Client: The target is a PepSY domain-containing protein from Pseudomonas: MIEVKDAVKVAKAAANDFLGQEMALNDLMLEEVELDPDNNTWAITLGFNVPNPNKLQRIGAALSGEIFSRKYKTFIIDAQTGEFRSMKIREI

The starting nanobody, numbered sequentially along its chain, is: QVQLQESGGGLVQPGGSLRLSCAASGSVSGVFLYGWYRQPPGKQREWVATITRSDRTNYADSVKGRFAISRDNAKNTVYLQMNDLKPEDTAVYYCNALVRGGDSWGQGTQVTVSS

Predicted starting complex, target first:
């Protein structure tokens, strides 16, 4: 059985391993935590900033400060073993 | 940003019960979950119990069935009900709050289980 801080550590490592190679994970922060006792898993939601894909916003970014978008990913961690099980798009 | 104050510790005989309280103040709306940790004499701090925003609970194997974590959101207070206490439960007990930027700790309250 692992504690929540172990699950958060595993989730951050998974974020860096699977996402950090393809994009900069700016401002990687814990955004949500939940325990699923039926499946014995931690659901760890991390948030991070990515560059906004609209290039016209780069021209206006000094006025609005919206050159980044906030993305969220939820990591499912086994609450007994601490194993990373899956990463989900936060759609709901 | 979150301040935590534990209370309710003391001296108790084996088999006895104690209820710890943790009063939270400050930016409490930002707390993801609360936990209890303990540090036995001469040992490292260890996890005891966790309660989430949706009142889901999880326990270390050594205390499961004897301890119960709960909270009162109106009072911003977290509780640890400790039953069937054993000498190995002797420790300083710490309240912990997990927030976006890390965690906050209380100062601790001593629990001593001794015949």
């Amino acid at each position: 059985m692992i504690e929540v801080k172990d699950a958060v550590k595993v989730a951050k490592a998974a974020a860096n391993d699977f996402l950090g190679q393809e994009m900069a994970l700016n401002d990687l922060m814990l955004e949500e935590v939940e325990l699923d006792p039926d499946n014995n898993t931690w659901a760890i939601t991390l948030g991070f900033n990515v560059p906004n894909p609209n290039k016209l916003q780069r021209i206006g970014a000094a006025l609005s400060g919206e050159i980044f978008s906030r993305k969220y990913k939820t990591f499912i961690i086994d609450a007994q073993t601490g194993e990373f099980r899956s990463m989900k798009i936060r759609e709901i | 940003q979150v301040q935590l104050q534990e209370s309710g510790g003391g001296l108790v005989q084996p088999g006895g019960s104690l209820r710890l309280s943790c009063a939270a103040s400050g930016s409490v709306s930002g707390v993801f979950l609360y936990g209890w940790y303990r540090q036995p004499p001469g040992k490292q701090r260890e996890w005891v119990a966790t309660i989430t925003r949706s009142d889901r609970t999880n326990y270390a194997d050594s205390v499961k069935g004897r301890f119960a974590i709960s909270r009162d959101n109106a009072k911003n207070t977290v509780y640890l009900q400790m039953n069937d206490l054993k000498p190995e439960d002797t420790a300083v007990y710490y309240c912990n709050a997990l927030v976006r930027g890390g965690d906050s700790w209380g100062q601790g309250t001593q629990v001593t289980v001794s015949s």

Consultant: All the structures and binding effects we discuss are computed predictions, not measurements.

Client: What does Asn96→Thr in the binder do to the strength of the complex?

Consultant: It is predicted to weaken it greatly. Asn96, in CDR3, only grazes Lys5 on a target helix, yet with threonine there is no reliable binding pose. So faint a contact doesn't explain the loss. The starting sequence remains the working design.

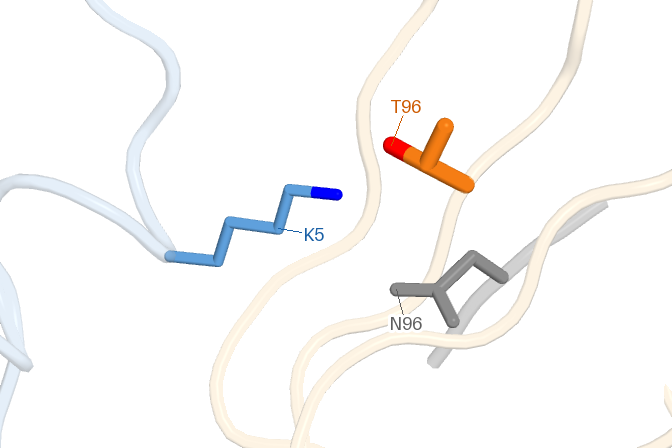
Asn96→Thr near target Lys5, with the old side chain gray, the new one orange and target residues blue, as in all the close-ups. The close-ups each come from a single predicted structure, whose polar contacts are dashed; the text follows the consensus of the predictions, so the two can differ.

Client: What happens to affinity when Arg56→Asn is introduced?

Consultant: Predicted affinity rises. Like arginine, asparagine at this CDR2 position hydrogen-bonds to the backbone of target Leu35 and rests against Leu35 and Pro37. Binder Thr52 also gains contact with target Trp42. The shorter, less flexible side chain may do the same job more cheaply. This becomes the working design.

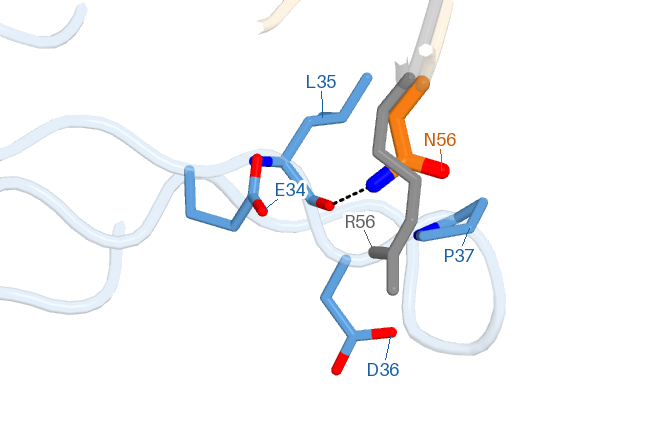
Arg56→Asn beside target Glu34, Leu35, Asp36 and Pro37.

Client: Give me a verdict on Gly101→Asp: tighter, looser or the same?

Consultant: Looser, in the prediction. Gly101 in CDR3 brushes target Met29, whereas the variant docks differently, with Asp101 just reaching target Lys12. Neither light contact accounts for the change, and we keep glycine.

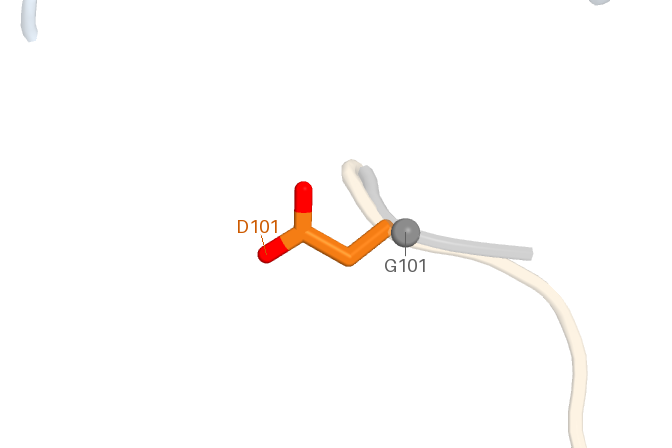
Gly101→Asp, with the old binder laid onto the new pose and no target residue close enough to draw.

Client: Does Leu98→Trp improve binding, or is it a liability?

Consultant: It's a major predicted liability. Leu98 in CDR3 nestles against target Val4 and Leu30, and with tryptophan no convincing complex emerges. That hydrophobic spot probably has room for leucine but not for a rigid double ring. Leucine stays.

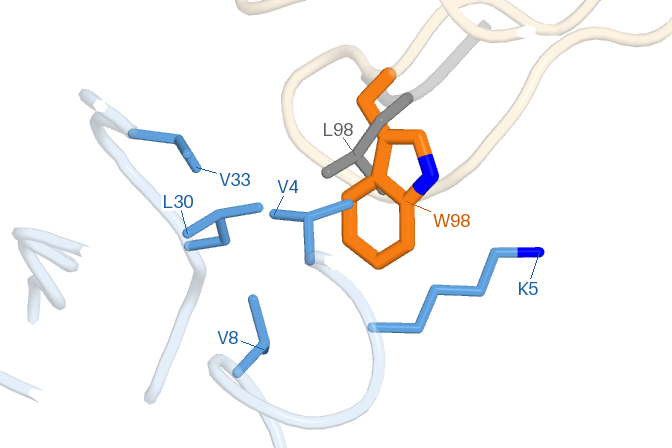
Leu98→Trp among target Val4, Lys5, Val8, Leu30 and Val33.

Client: I'm tempted to drop Asn96→Phe + Asp103→Gln from the panel. Would I miss a better binder?

Consultant: No, drop it; predicted binding declines sharply, and the pose becomes uncertain. Asp103 in CDR3 forms a salt bridge with target Lys5, which neutral glutamine cannot replace. Phenylalanine also adds bulk near that lysine, so either edit could be responsible.

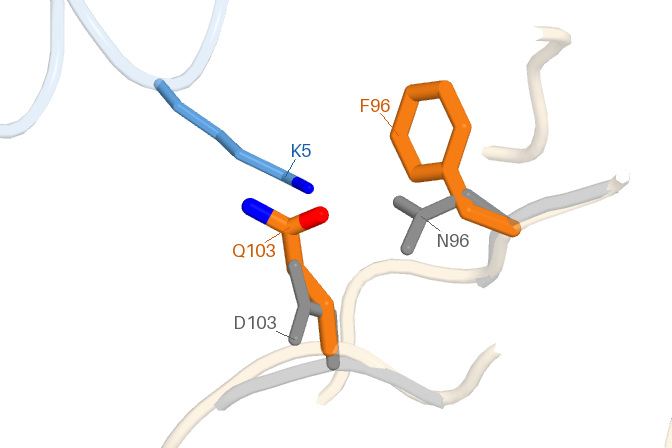
Asn96→Phe + Asp103→Gln near target Lys5, with the variant laid onto the earlier pose.

Client: How does Asn96→Ala + Arg100→Tyr affect the strength of the complex?

Consultant: The modelled complex is far weaker, with no dependable pose. Arg100 in CDR3 lies against target Met29 and pairs with Glu31, despite the nearby positive charge of target Arg70. Tyrosine gives up that salt bridge, but replacing Asn96 has already cost us on its own, so the blame is unclear. We keep neither edit.

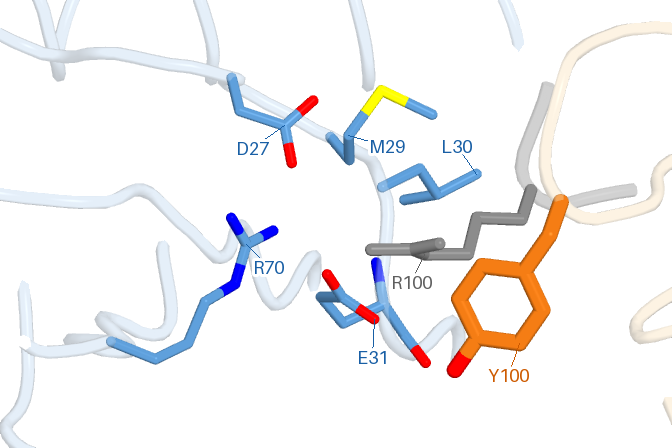
Arg100→Tyr near target Met29, Glu31 and Arg70, with the variant laid onto the earlier pose.

Client: Where does affinity go with Thr52→Asn + Arg100→Asn?

Consultant: It is predicted to fall steeply, and the binder finds no clear placement. Thr52 in CDR2 hydrogen-bonds to target Glu34 and touches Trp42. Asparagine lacks its methyl group, and at position 100 it lacks the charge to pair with target Glu31. Either loss may matter, and the working design is unchanged.

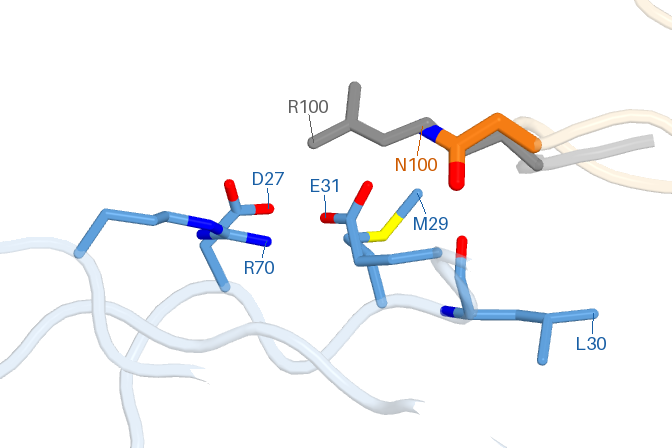
Arg100→Asn near target Met29, Glu31 and Arg70, with the variant laid onto the earlier pose.

Client: Is binding tighter, looser or the same with Tyr59→Leu?

Consultant: It is computed to be much looser, without a trustworthy pose. Tyr59 in CDR2 makes only glancing contact with target Met1, so the interface offers little explanation. The ring may support the nanobody's own structure, and we retain it.

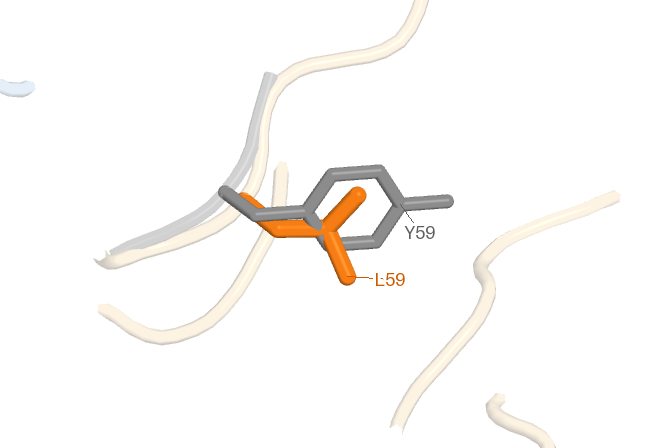
Tyr59→Leu, with the variant laid onto the earlier pose and no target residue close enough to draw.

Client: Is Leu98→Trp + Gly101→Phe an improvement or a liability?

Consultant: A severe liability, by prediction, with no settled pose. Leucine's fit against target Val4 and Leu30 is again disturbed, and a ring replaces the glycine near Met29. Trp98 alone does comparable damage, so we learn only that Phe101 doesn't rescue it. Both are set aside.

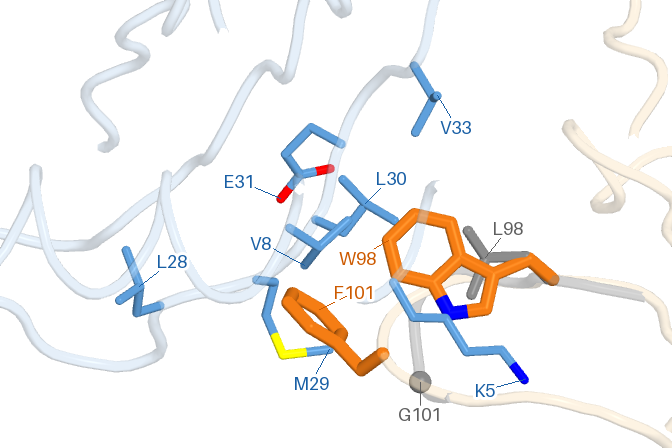
Leu98→Trp + Gly101→Phe near target Met29, Leu30 and Val33, with the variant laid onto the earlier pose.

Client: Would skipping Phe32→Tyr + Asp103→Asn mean missing a better binder?

Consultant: No, skip it; expected binding drops heavily, and no credible pose remains. Phe32 in CDR1 lies along the target strand from Leu30 to Val33, where tyrosine's hydroxyl would need accommodating. Asn103 keeps aspartate's shape but loses the charge that attracts target Lys5. The two effects can't be separated.

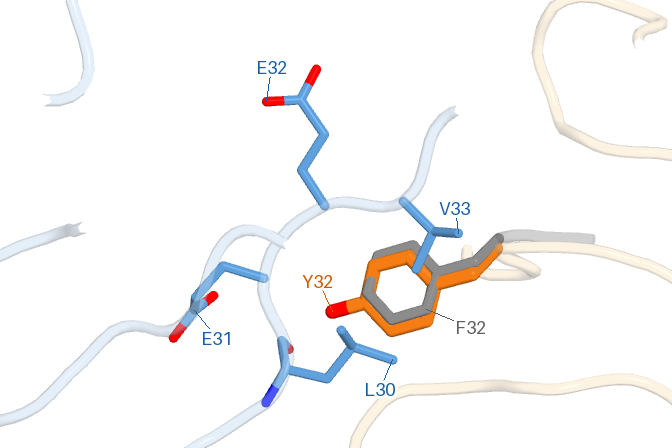
Phe32→Tyr along target Leu30 to Val33, with the variant laid onto the earlier pose.

Client: What does Ser54→Arg + Asp103→Glu do to the complex?

Consultant: It strengthens it, according to the prediction. In CDR2, Ser54's hydrogen bond to target Glu34 gives way to arginine lying against that residue, and binder Thr52 now presses on Glu34 too. Glu103 preserves the salt bridge and packing with target Lys5. A positive charge near Glu34 and a longer reach toward Lys5 are both plausible benefits, though neither is isolated. The pair enters the working design.

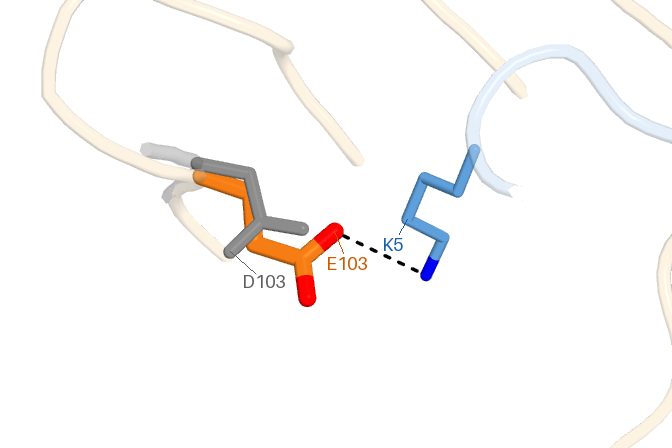
Asp103→Glu beside target Lys5.

Client: What happens to affinity with Leu33→Pro?

Consultant: Predicted affinity falls a long way, leaving no reliable pose. Leu33 in CDR1 contacts target Val4, Val33 and Trp42. Proline shortens that reach, but it also restricts the backbone and removes an amide hydrogen, so the trouble may be a distorted loop. We stay with leucine.

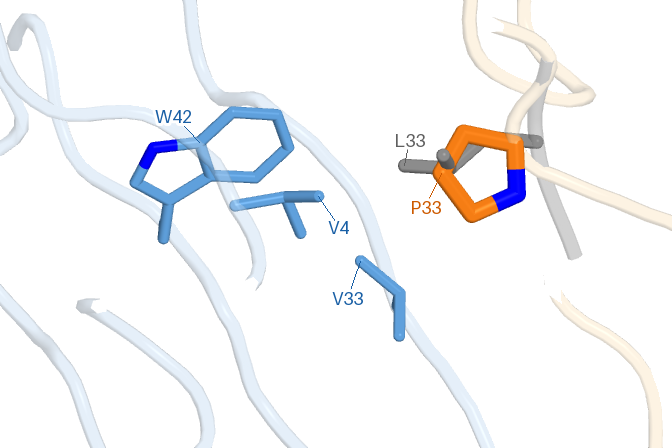
Leu33→Pro near target Val4, Val33 and Trp42, with the variant laid onto the earlier pose.

Client: What's your verdict on Thr52→Tyr + Leu98→Trp?

Consultant: Far looser in the prediction, with the docking unresolved. Tyrosine puts a large ring where compact Thr52 hydrogen-bonds to target Glu34 and sits against Trp42. Crowding is plausible, but Trp98, by target Val4 and Leu30, could explain the result alone. Neither goes forward.

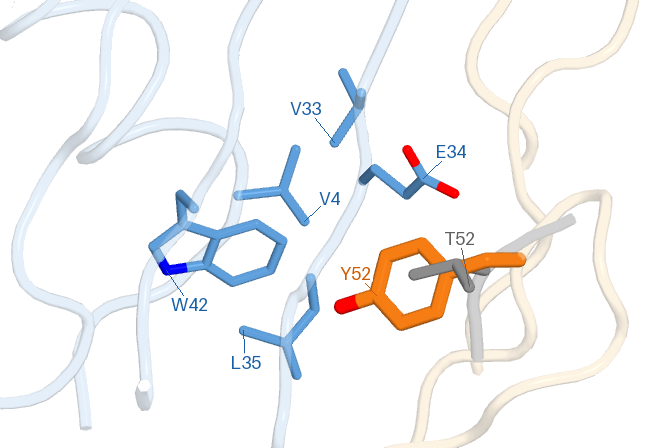
Thr52→Tyr among target Val4, Val33, Glu34, Leu35 and Trp42.

Client: Does Phe32→Trp + Glu103→Phe help or hurt binding?

Consultant: It is predicted to hurt badly, and no convincing pose is left. Tryptophan enlarges the ring lying along target Leu30 to Val33, while Phe103 removes the salt bridge to Lys5. Excess bulk, lost charge or both may be the cause. The working design stands.

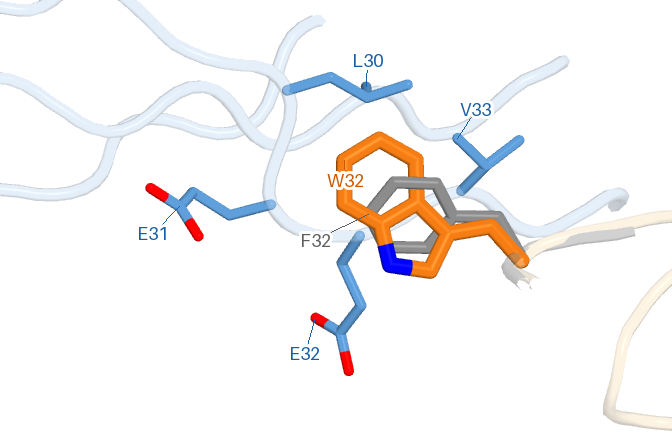
Phe32→Trp along target Leu30 to Val33, with the variant laid onto the earlier pose.

Client: If I leave out Phe32→Leu + Thr52→Phe, do I lose a better binder?

Consultant: No, leave it out; modelled binding is much poorer, with no clear placement. Leu32 offers less surface to the target strand. Phe52 cannot make threonine's hydrogen bond to target Glu34 and may crowd Trp42. Every replacement of Thr52 so far accompanies a steep decline, but always with a second edit.

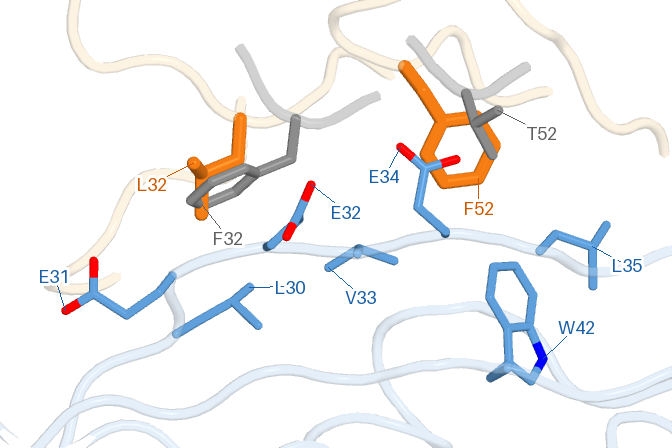
Phe32→Leu + Thr52→Phe beside target Leu30 to Leu35 and Trp42.

Client: How does the complex fare with Arg100→Asp?

Consultant: It is predicted to be far weaker. Arginine's contacts with target Met29 and Glu31 disappear, and the binder takes a different pose in which Asp100 forms a salt bridge with target Lys12. Reversing the charge probably turns attraction to Glu31 into repulsion, and the new pairing doesn't compensate. We keep arginine.

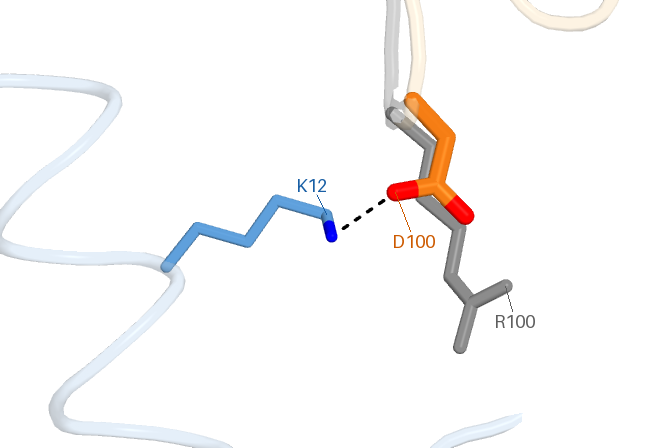
Arg100→Asp near target Lys12, with the old binder laid onto the new pose.

Client: How does affinity respond to Asn58→Leu + Gly101→Asp?

Consultant: It rises in the prediction. Asn58 in CDR2 touches only target Leu35, while leucine also reaches Met1 and Trp42, a hydrophobic cluster that suits it. Binder Thr52 trades its contact with Trp42 for one with Leu35. Asp101 merely brushes target Met29, as glycine does. Since Asp101 alone is unfavorable in an earlier background, Leu58 is the likelier source of the gain, though it isn't tested separately. Both join the working design.

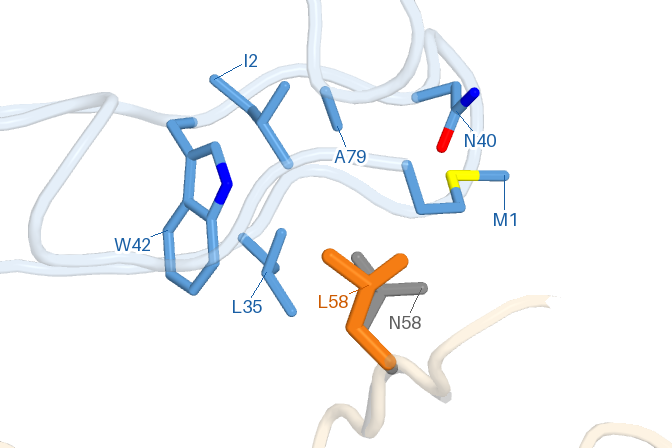
Asn58→Leu among target residues including Met1, Leu35 and Trp42.

Client: Tighter, looser or the same for Phe32→Tyr + Leu58→Asp?

Consultant: Much looser, as computed. Tyr32 gains hydrogen bonds to the backbone of target Leu30 and Glu31 but loses touch with Val33. Asp58 still meets target Met1 and Leu35 but leaves Trp42, and binder Thr52 loses Leu35. Placing a charge against that greasy cluster is probably costly, although tyrosine may contribute. New hydrogen bonds don't guarantee a gain, and we adopt neither edit.

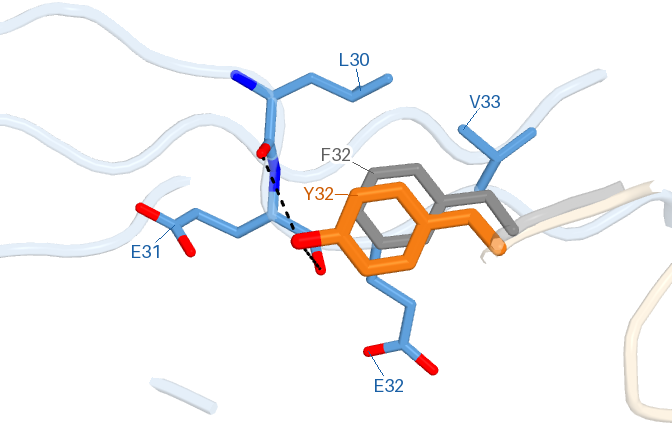
Phe32→Tyr beside target Leu30, Glu31, Glu32 and Val33.

Client: Is Phe32→Leu + Leu33→Ser a benefit or a liability?

Consultant: It improves predicted binding. Leu32 keeps contact with target Leu30 and Glu31 but gives up Glu32 and Val33. Ser33 only skims target Val4 and Val33 and leaves Trp42, which binder Thr50 now touches. The thinner contacts don't explain the gain, though smaller CDR1 side chains may let the binder seat better. The result also casts more suspicion on Phe52 in the earlier variant containing Leu32. Both edits are carried forward.

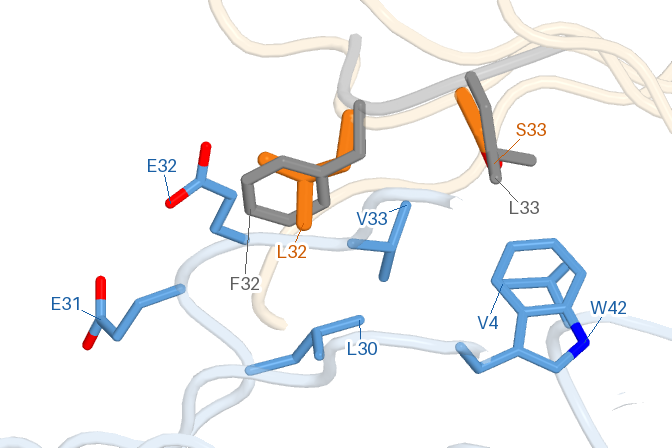
Phe32→Leu + Leu33→Ser near target Val4, Leu30 to Val33 and Trp42.

Client: Which design is best overall?

Consultant: That last one, which is predicted to bind far better than the start, with a confidently modelled interface. It carries Phe32→Leu + Leu33→Ser + Ser54→Arg + Arg56→Asn + Asn58→Leu + Gly101→Asp + Asp103→Glu.

Its sequence is: QVQLQESGGGLVQPGGSLRLSCAASGSVSGVLSYGWYRQPPGKQREWVATITRRDNTLYADSVKGRFAISRDNAKNTVYLQMNDLKPEDTAVYYCNALVRDGESWGQGTQVTVSS

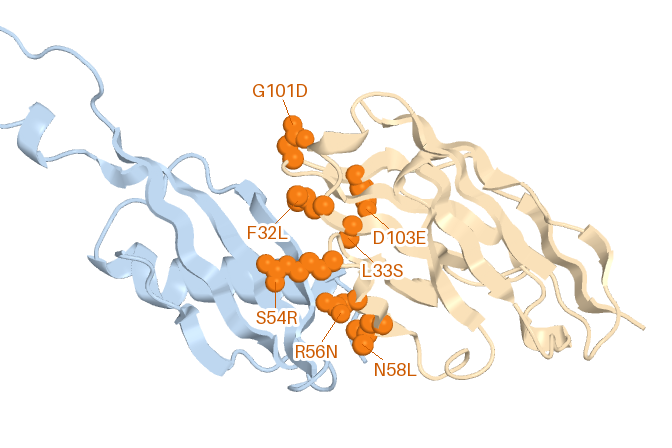
The final complex, with the target pale blue, the binder pale orange and the side chains that differ from the start as orange spheres.

Client: So what does this target want from a binder?

Consultant: The predictions favor moderately sized hydrophobic side chains flanked by complementary charges. Binder Leu98 covers target Val4 and Leu30, Leu58 meets Met1, Leu35 and Trp42, and Leu32 lies on Leu30 and Glu31, with a small serine beside it at 33. For charge, they favor binder Arg100 opposite target Glu31 and an acid at 103 opposite Lys5.

Target Glu34 draws polar partners from CDR2. In the final model it forms a salt bridge with Arg54 and hydrogen bonds with Thr52 and Asn56, the last of which also holds the backbone of target Leu35. The binder's framework contributes too, with Tyr37 hydrogen-bonding to target Glu3 and Trp47 covering Met1 to Glu3, though neither is varied.

The single edits argue against tryptophan at 98, proline at 33, aspartate at 100, and threonine at 96 or leucine at 59, even though those last two positions hardly touch the target. With less certainty, since the evidence comes from paired edits, the predictions also disfavor larger rings at 32, replacing Thr52, an acid at 58 and losing the negative charge at 103.